Researcher: The target is a transcriptional regulator from Pseudomonadota with an XRE-family helix-turn-helix domain, and the binder is a 70-residue minibinder with three helices.

Target sequence: MPTKTHVRTYLPATQEALELMGLEIAAARKARKWSETTLAERAGISRSSVQRIERGSPKAEVGMVFELASLLGIPLFGDDRRARLASSREKAPLLPQRIRTSKPKVSDEF

Starting binder: SKRDPLSRMGKAVLEFAIMKLREKGFTDAEIAEFEDLFVDAVAQADNEPEAANAAMESYIEEVERRRRAQ

Predicted starting complex, target first:
């Protein structure tokens, strides 16, 4: 451990990475119209863990970030443009998969 | 660079993971090896990040085991 003061701010690239992770997760959650509580419940982690990750805390666990990215459909590989295009194509089949709306869901809405 | 195939989110997660490894005292060589494994794992598990995470955790445990065996 250096005795110098190099210690506590992370490199700018690291701070940007933490910020980007949090923003991407928050944006994807909001696109699904999920609260932080809903995301936490779906991911099986605490709400405070979600808040910590969305704020870009360096104390977050990498595994939790992976799990949130998976749950929210945030691609870690490939061009973001290409990932959006692929997501759009996959959404086209969703209409045929509206089977969930034809299931006994006539009373889905209240 | 090796990170070019990653999305912006993937690059951010990699940088975060590297920060954690440096805090554990991983060498630059070990981090470079981790980067290769990260990219490969994420490519293989694009929509299955649990598998990518498990692969990376296994690598981290292996490196820590090597260091303790010395």
């Amino acid at each position: 451990m250096p005795t110098k003061t190099h210690v506590r701010t992370y490199l700018p690239a690291t701070q940007e990475a933490l910020e980007l992770m949090g923003l991407e997760i928050a944006a994807a959650r909001k696109a699904r119209k999920w609260s932080e509580t809903t995301l936490a419940e779906r991911a099986g982690i605490s709400r405070s863990s979600v808040q910590r990750i969305e704020r870009g805390s360096p104390k977050a666990e990498v595994g939790m970030v992976f799990e949130l990215a998976s749950l929210l459909g945030i691609p870690l590989f490939g061009d973001d443009r290409r990932a959006r295009l692929a997501s759009s194509r996959e959404k086209a089949p969703l209409l045929p998969q509206r089977i969930r709306t034809s299931k006994p869901k006539v009373s889905d809405e209240f | 660079s090796k990170r070019d195939p990653l999305s912006r989110m993937g690059k951010a997660v990699l940088e975060f993971a590297i920060m954690k490894l440096r805090e554990k005292g991983f060498t630059d060589a070990e981090i470079a090896e981790f980067e290769d494994l990260f990219v490969d794992a994420v490519a293989q598990a694009d929509n299955e990040p649990e598998a990518a995470n498990a692969a990376m955790e296994s690598y981290i445990e292996e490196v820590e085991r090597r260091r303790r065996a010395q």

Where do they meet?

Modeller: On a largely hydrophobic helical surface around target M21, V62 and F66, flanked by target loops at P58–E61 and I74–G78. Every structure and effect I describe comes from prediction, not measurement. Each step substitutes binder residues in the baseline, the best design so far.

Researcher: Does S7Q with V42I reduce predicted binding?

Modeller: Yes, sharply, and no reliable pose emerges. Binder loop residue S7 hydrogen-bonds to the backbone of target P75 and L76, while V42 in helix 2 rests against target L76 and F77. Either larger side chain might crowd that loop.

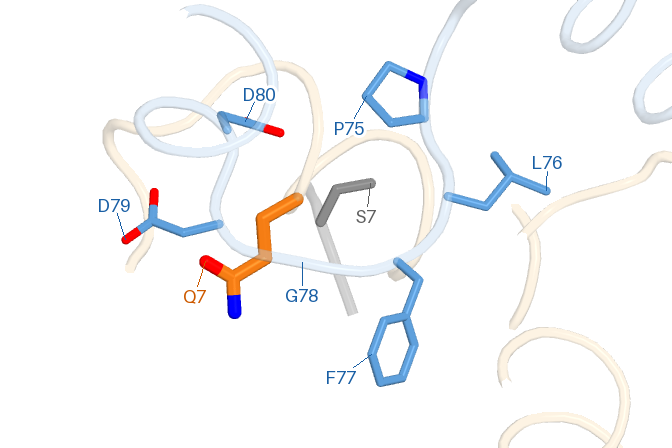
S7Q overlaid on the earlier pose near target P75–G78, with the old side chain gray, the new one orange and target residues blue. In every panel, a dashed line is a polar contact in that particular model; some don't hold up in repeat predictions, and the text doesn't count them.

Researcher: Is A17L expected to keep, gain or lose binding?

Modeller: Likely to lose it. In binder helix 1, alanine only grazes target V62, whereas leucine reaches both V62 and F66. However, binder F16 loses target P58, and other contacts form around binder N47 and P49. These changes don't clearly explain the decline.

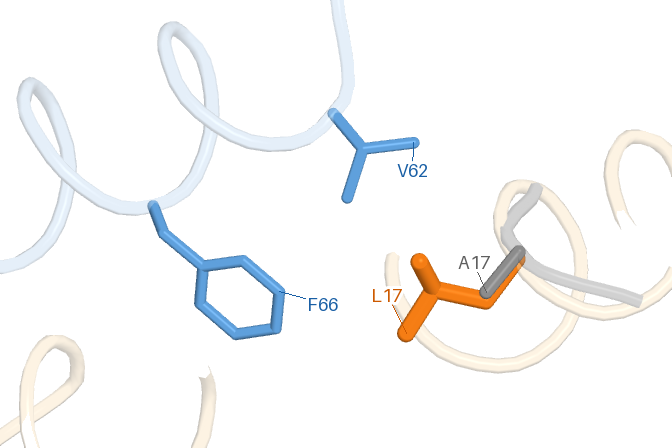
A17L beside target V62 and F66.

Researcher: Is binding preserved, improved or reduced following K20F and V42W?

Modeller: Greatly reduced in the prediction, with no dependable pose. Binder K20 donates hydrogen bonds to the backbone of target P58 and A60, which a phenylalanine side chain cannot do. Tryptophan may also be too bulky beside target L76 and F77.

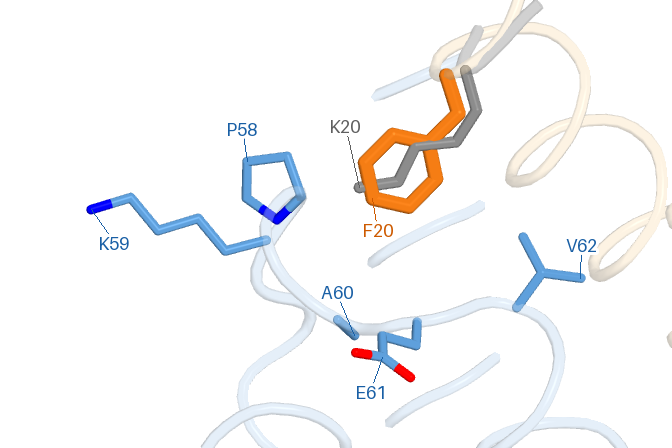
K20F overlaid on the earlier pose near target P58–V62.

Researcher: In which direction do P49Y and N53M push binding?

Modeller: Steeply downward, the model says, and the binder's placement becomes uncertain. Both original residues lie in helix 3 against target F66, with P49 also touching target S70. There may be too little room for the replacements.

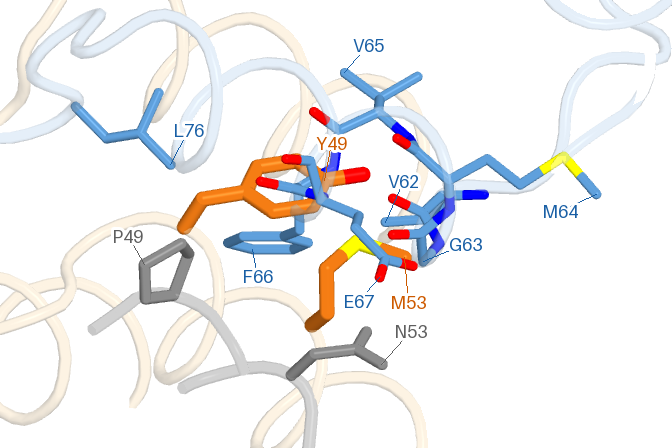
P49Y and N53M overlaid on the earlier pose around target F66.

Researcher: Does M9F with M56Y reduce predicted binding?

Modeller: No, it increases it, and this becomes the baseline. Binder F9 keeps methionine's contacts with target M21, E24, I25, I74 and L76 and adds A69. In helix 3, M56 only brushed target F66, while Y56 lies against target V62. Binder F16 also gains target E61 and V65. The rings plausibly fill the hydrophobic surface better, though their contributions can't be separated.

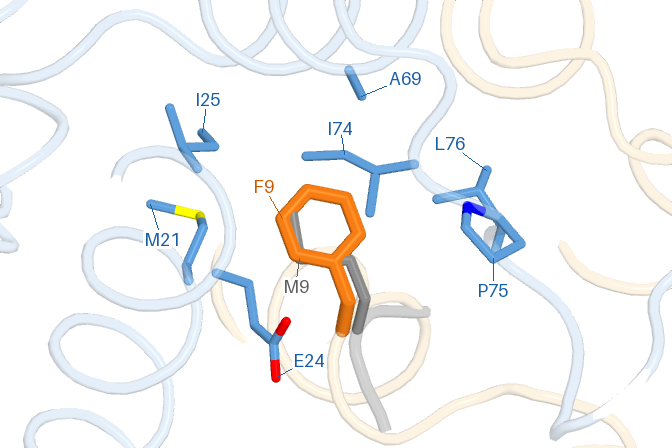
M9F among target M21, I25, A69, I74 and L76, with the old binder overlaid on the new pose.

Researcher: Should we expect P5E with P49N to keep, gain or lose binding?

Modeller: Expect a heavy loss, without a trustworthy pose. Binder P5 sits against target F77 and forms a backbone hydrogen bond with target G78, and P49 now touches target A69, S70 and L76. Both positions trade a rigid, nonpolar ring for a polar side chain, and either could be responsible.

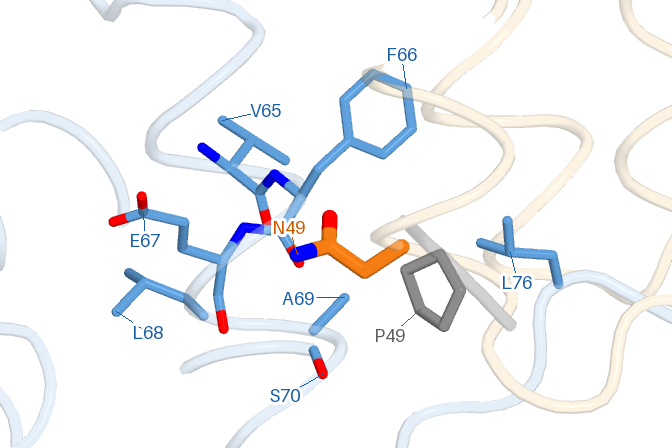
P49N overlaid on the earlier pose near target F66, A69, S70 and L76.

Researcher: Is binding preserved, improved or reduced following A43E?

Modeller: Preserved, as modelled, so the baseline keeps alanine. Both side chains touch target F77 from helix 2. Perhaps glutamate's carbons maintain that contact while its charge stays in solvent.

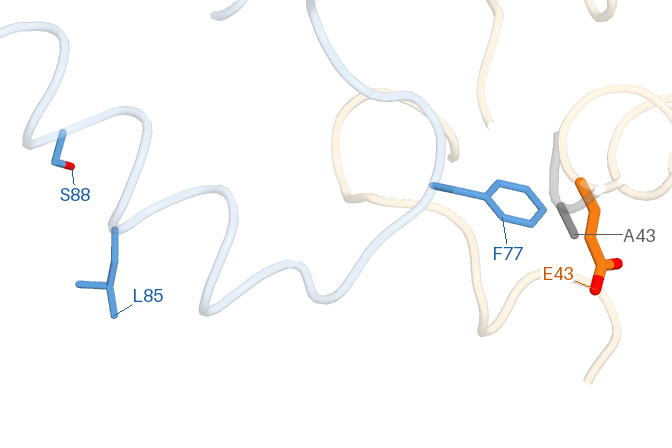
A43E beside target F77, L85 and S88.

Researcher: Which way do S7I and D46V push binding?

Modeller: Far downward in the prediction, with no settled pose. Isoleucine lacks the hydroxyl that binder S7 offers the backbone of target P75 and L76. Binder loop residue D46 has no consistent target contact, but replacing it could disturb the binder's own shape.

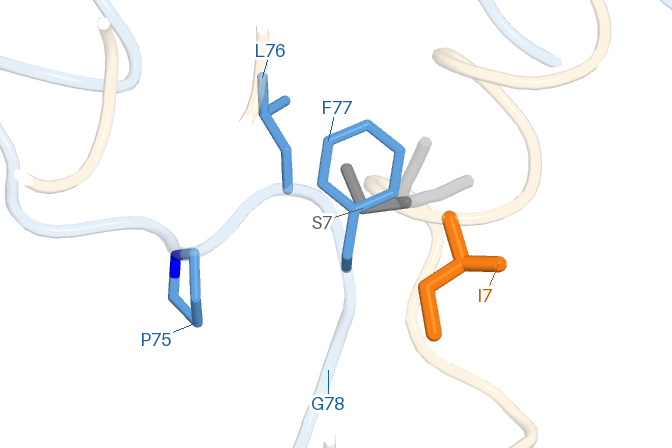
S7I near target P75–G78.

Researcher: Does E15F with E23W reduce predicted binding?

Modeller: Yes, severely. In helix 1, F15 touches target A17 just as glutamate did, while W23 makes no lasting contact where E23 skimmed target Y10. The binder shifts, and its F16 loses target E61. The added hydrophobic bulk apparently finds nothing new to fill.

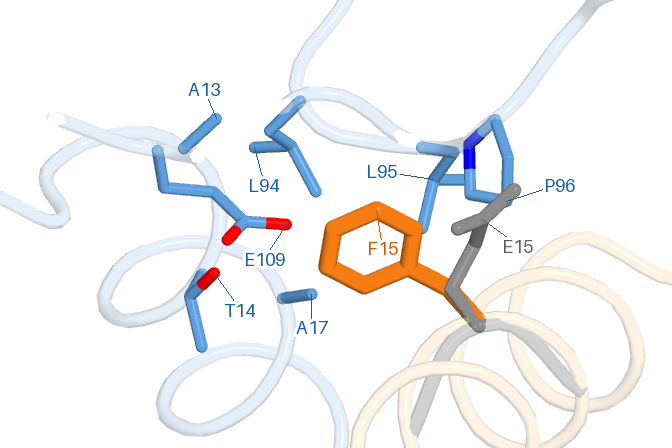
E15F near target A13, T14 and A17, with the old binder overlaid on the new pose.

Researcher: Is the F9Y and E23Y variant expected to keep, gain or lose binding?

Modeller: Likely to lose a great deal, and its pose is unresolved. Binder F9 nestles among target M21, I25, A69, I74 and L76, where burying a hydroxyl could be costly. But E23, at the edge of target Y10, changes too, so the cause remains open.

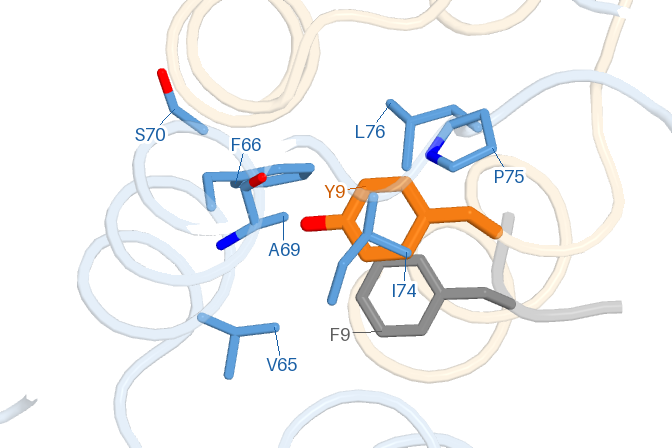
F9Y overlaid on the earlier pose near target A69, I74 and L76.

Researcher: Is binding preserved, improved or reduced following S7L and E23Y?

Modeller: Predicted to be much reduced, again without a reliable pose. Leucine cannot replace serine's side-chain hydrogen bonding to the target P75–L76 backbone. E23Y also appears in the previous step, so it could contribute to both losses.

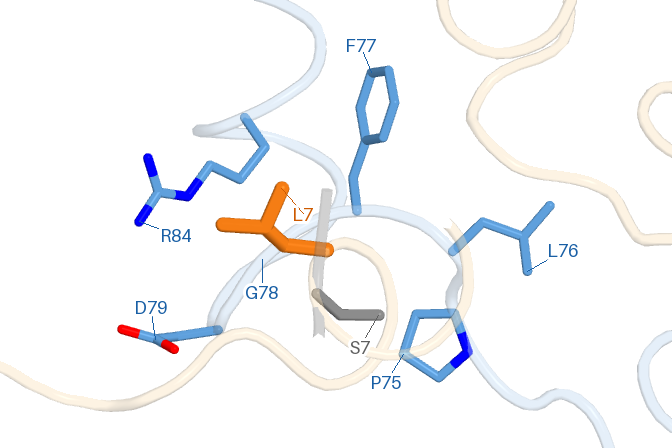
S7L overlaid on the earlier pose near target P75–G78.

Researcher: In which direction do K20A and Y56W push binding?

Modeller: Strongly downward, by the model's estimate. Binder A20 loses lysine's hydrogen bonds to target P58 and A60 and scarcely reaches target V62. W56 keeps V62 and adds target F66, and binder V13 gains target V65. I suspect the lost hydrogen bonds outweigh this packing, though tryptophan may carry its own cost.

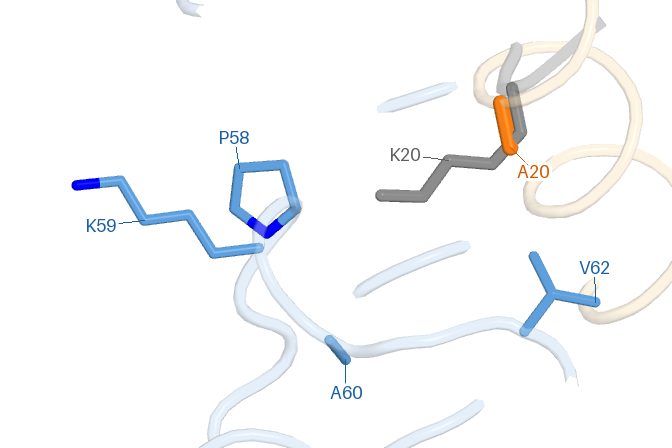
K20A beside target P58, K59, A60 and V62.

Researcher: Does E48Q with P49N reduce predicted binding?

Modeller: No, it increases it, and both join the baseline. Binder E48 had no stable target contact, but Q48 lies against target L76 and hydrogen-bonds to the L76 and F77 backbone. N49 keeps proline's contacts, adds target F66 and bonds to the backbone of target I74. Binder N47 trades target P75 and L76 for a bond to S70, and binder F16 loses target E61.

Amides can both donate and accept hydrogen bonds, which should suit exposed backbone. The earlier loss with P49N may therefore reflect P5E, or a need for Q48 alongside it.

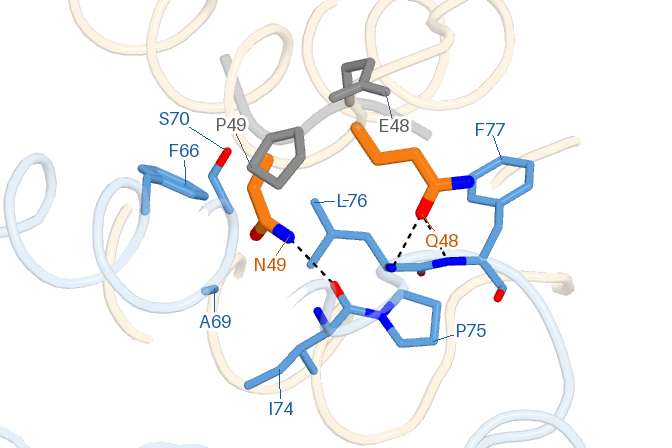
E48Q and P49N near target F66, S70 and I74–F77.

Researcher: On this baseline, is A17L expected to keep, gain or lose binding?

Modeller: Likely to gain, and it is carried forward. Leucine again extends alanine's faint touch on target V62 into packing against V62 and F66. This time binder A12 gains target M21, V13 gains target L76, and E23 hydrogen-bonds to target Y10, although binder F38 loses target F66 and N47 loses target S70. Leucine's own contacts don't explain the reversal, so its value seems to depend on the four substitutions adopted since.

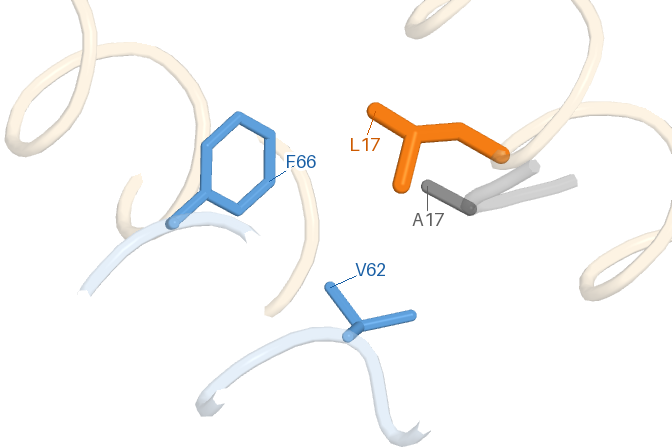
A17L beside target V62 and F66.

Researcher: Is binding preserved, improved or reduced following M19W and Q48I?

Modeller: Substantially reduced, according to the prediction. In helix 1, W19 keeps methionine's contacts with target T14 and P58 but loses Y10. Binder I48 still touches target L76, yet gives up glutamine's backbone hydrogen bonds and its contact with F77. The bonds from binder N49 to target I74 and from binder E23 to target Y10 also vanish, so both edges of the interface appear to loosen.

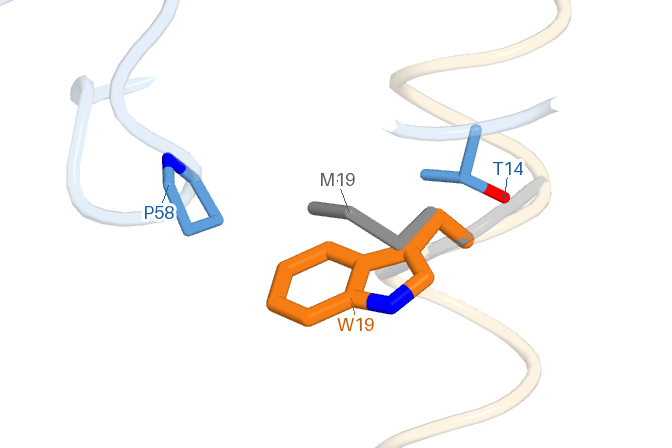
M19W near target T14 and P58, with the old binder overlaid on the new pose.

Researcher: Which way do S7N and E15A push binding?

Modeller: Nowhere much in the model, and the baseline stands. Binder N7 hydrogen-bonds to the backbone of target P75 and G78, keeps the main-chain bond with L76, and touches L76 and F77. Binder A15 retains little contact with target A17. The pose moves, with binder D4 gaining target G78 and P5 losing target F77. A compact polar side chain seems able to stand in for serine.

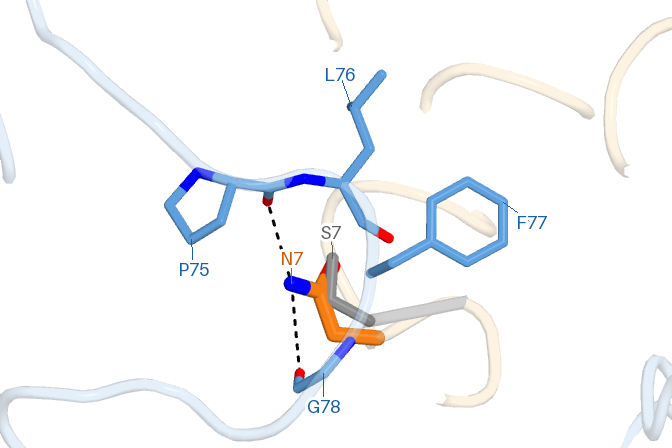
S7N near target P75–G78, with the old binder overlaid on the new pose.

Researcher: Does P5W reduce predicted binding?

Modeller: No, binding holds, and the baseline keeps proline. Tryptophan likewise rests on target F77 and retains the backbone bond with target G78, though binder Q48 loses its packing against F77. Either ring apparently serves.

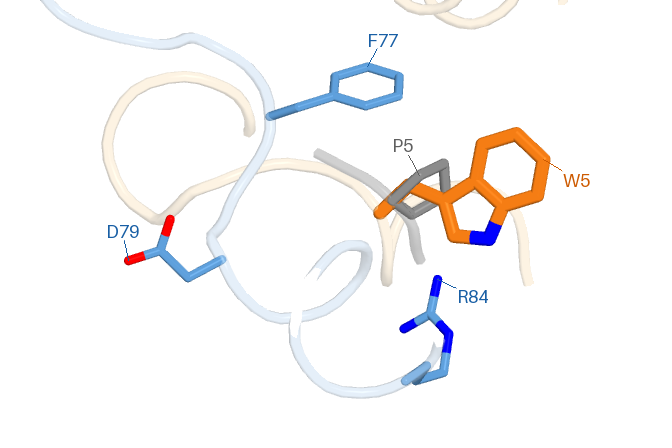
P5W beside target F77, D79 and R84.

Researcher: Should we expect P5R with Q48E to keep, gain or lose binding?

Modeller: Expect a large loss, with no credible pose. Arginine puts a charge where binder P5 meets target F77. Glutamate removes the amide donor that binder Q48 offers the target L76–F77 backbone, perhaps undoing part of the earlier gain.

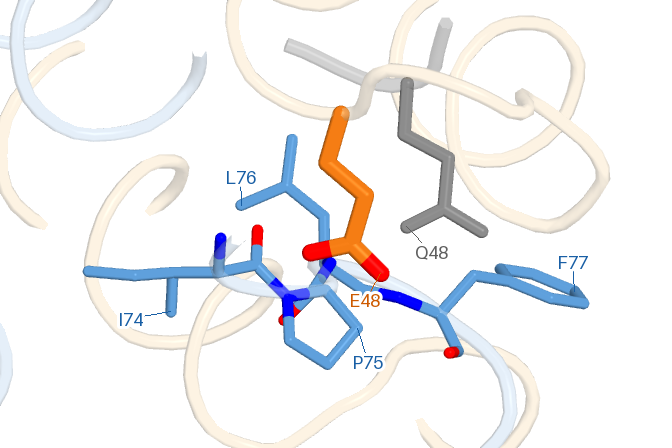
Q48E overlaid on the earlier pose near target I74–F77.

Researcher: Is binding preserved, improved or reduced following S7E and A12K?

Modeller: Computed to be drastically reduced, with the pose undetermined. Glutamate's carboxylate cannot donate hydrogen bonds to the target P75–L76 backbone as serine's hydroxyl can. Lysine brings length and charge to where binder A12, in helix 1, fits against target A17, L20 and M21. Either could disrupt the fit.

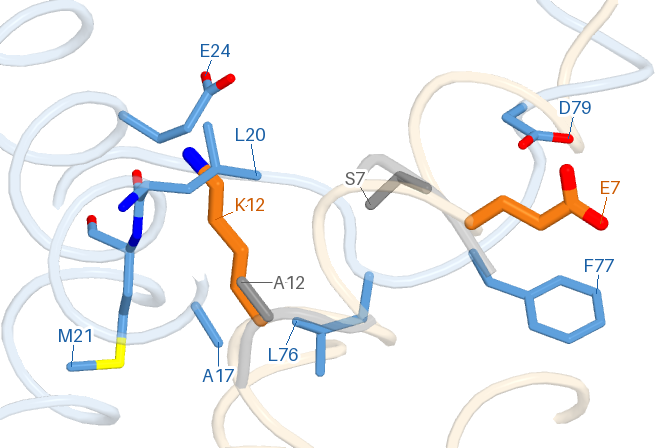
S7E and A12K overlaid on the earlier pose near target A17, L20, M21 and L76.

Researcher: Which design is best overall?

Modeller: The one carrying M9F, A17L, E48Q, P49N and M56Y. It is predicted to bind far better than the start, with a confidently modelled interface.

Final binder: SKRDPLSRFGKAVLEFLIMKLREKGFTDAEIAEFEDLFVDAVAQADNQNEAANAAYESYIEEVERRRRAQ

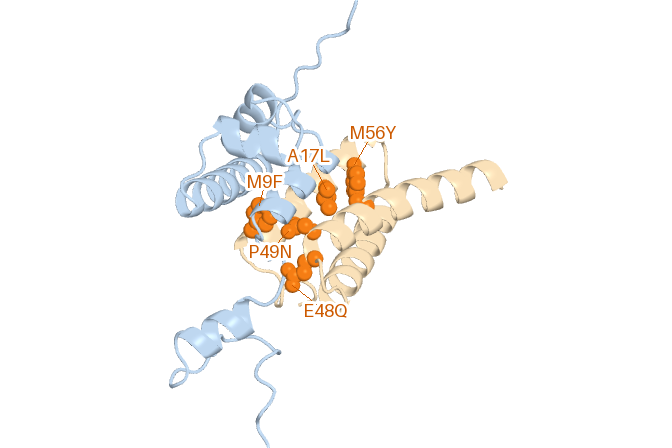
The whole final complex, with the target pale blue, the binder pale orange and the substituted side chains as orange spheres.

Researcher: What does this target want from a binder?

Modeller: The predictions favor a hydrophobic center held by hydrogen bonds at its edges. Binder F9, V13 and F16 cover the surface around target M21, and a small A12 fits alongside. Binder Y56 meets target V62, and L17 spans target V62 and F66, though leucine helps only in the later setting.

At the edges, they favor side chains that bond to the target's loop backbone: serine or asparagine at binder position 7 and the Q48–N49 pair for target I74–G78, and K20 for target P58 and A60. Binder E23 pairs with target R8 and Y10, while proline or tryptophan at position 5 covers target F77.

They disfavor hydrophobic replacements at binder positions 7, 20 and 48, longer polar side chains at 7, charge at 5 or 12, aromatics at 23, and extra bulk at 42. Those warnings all come from paired substitutions, so each is tentative.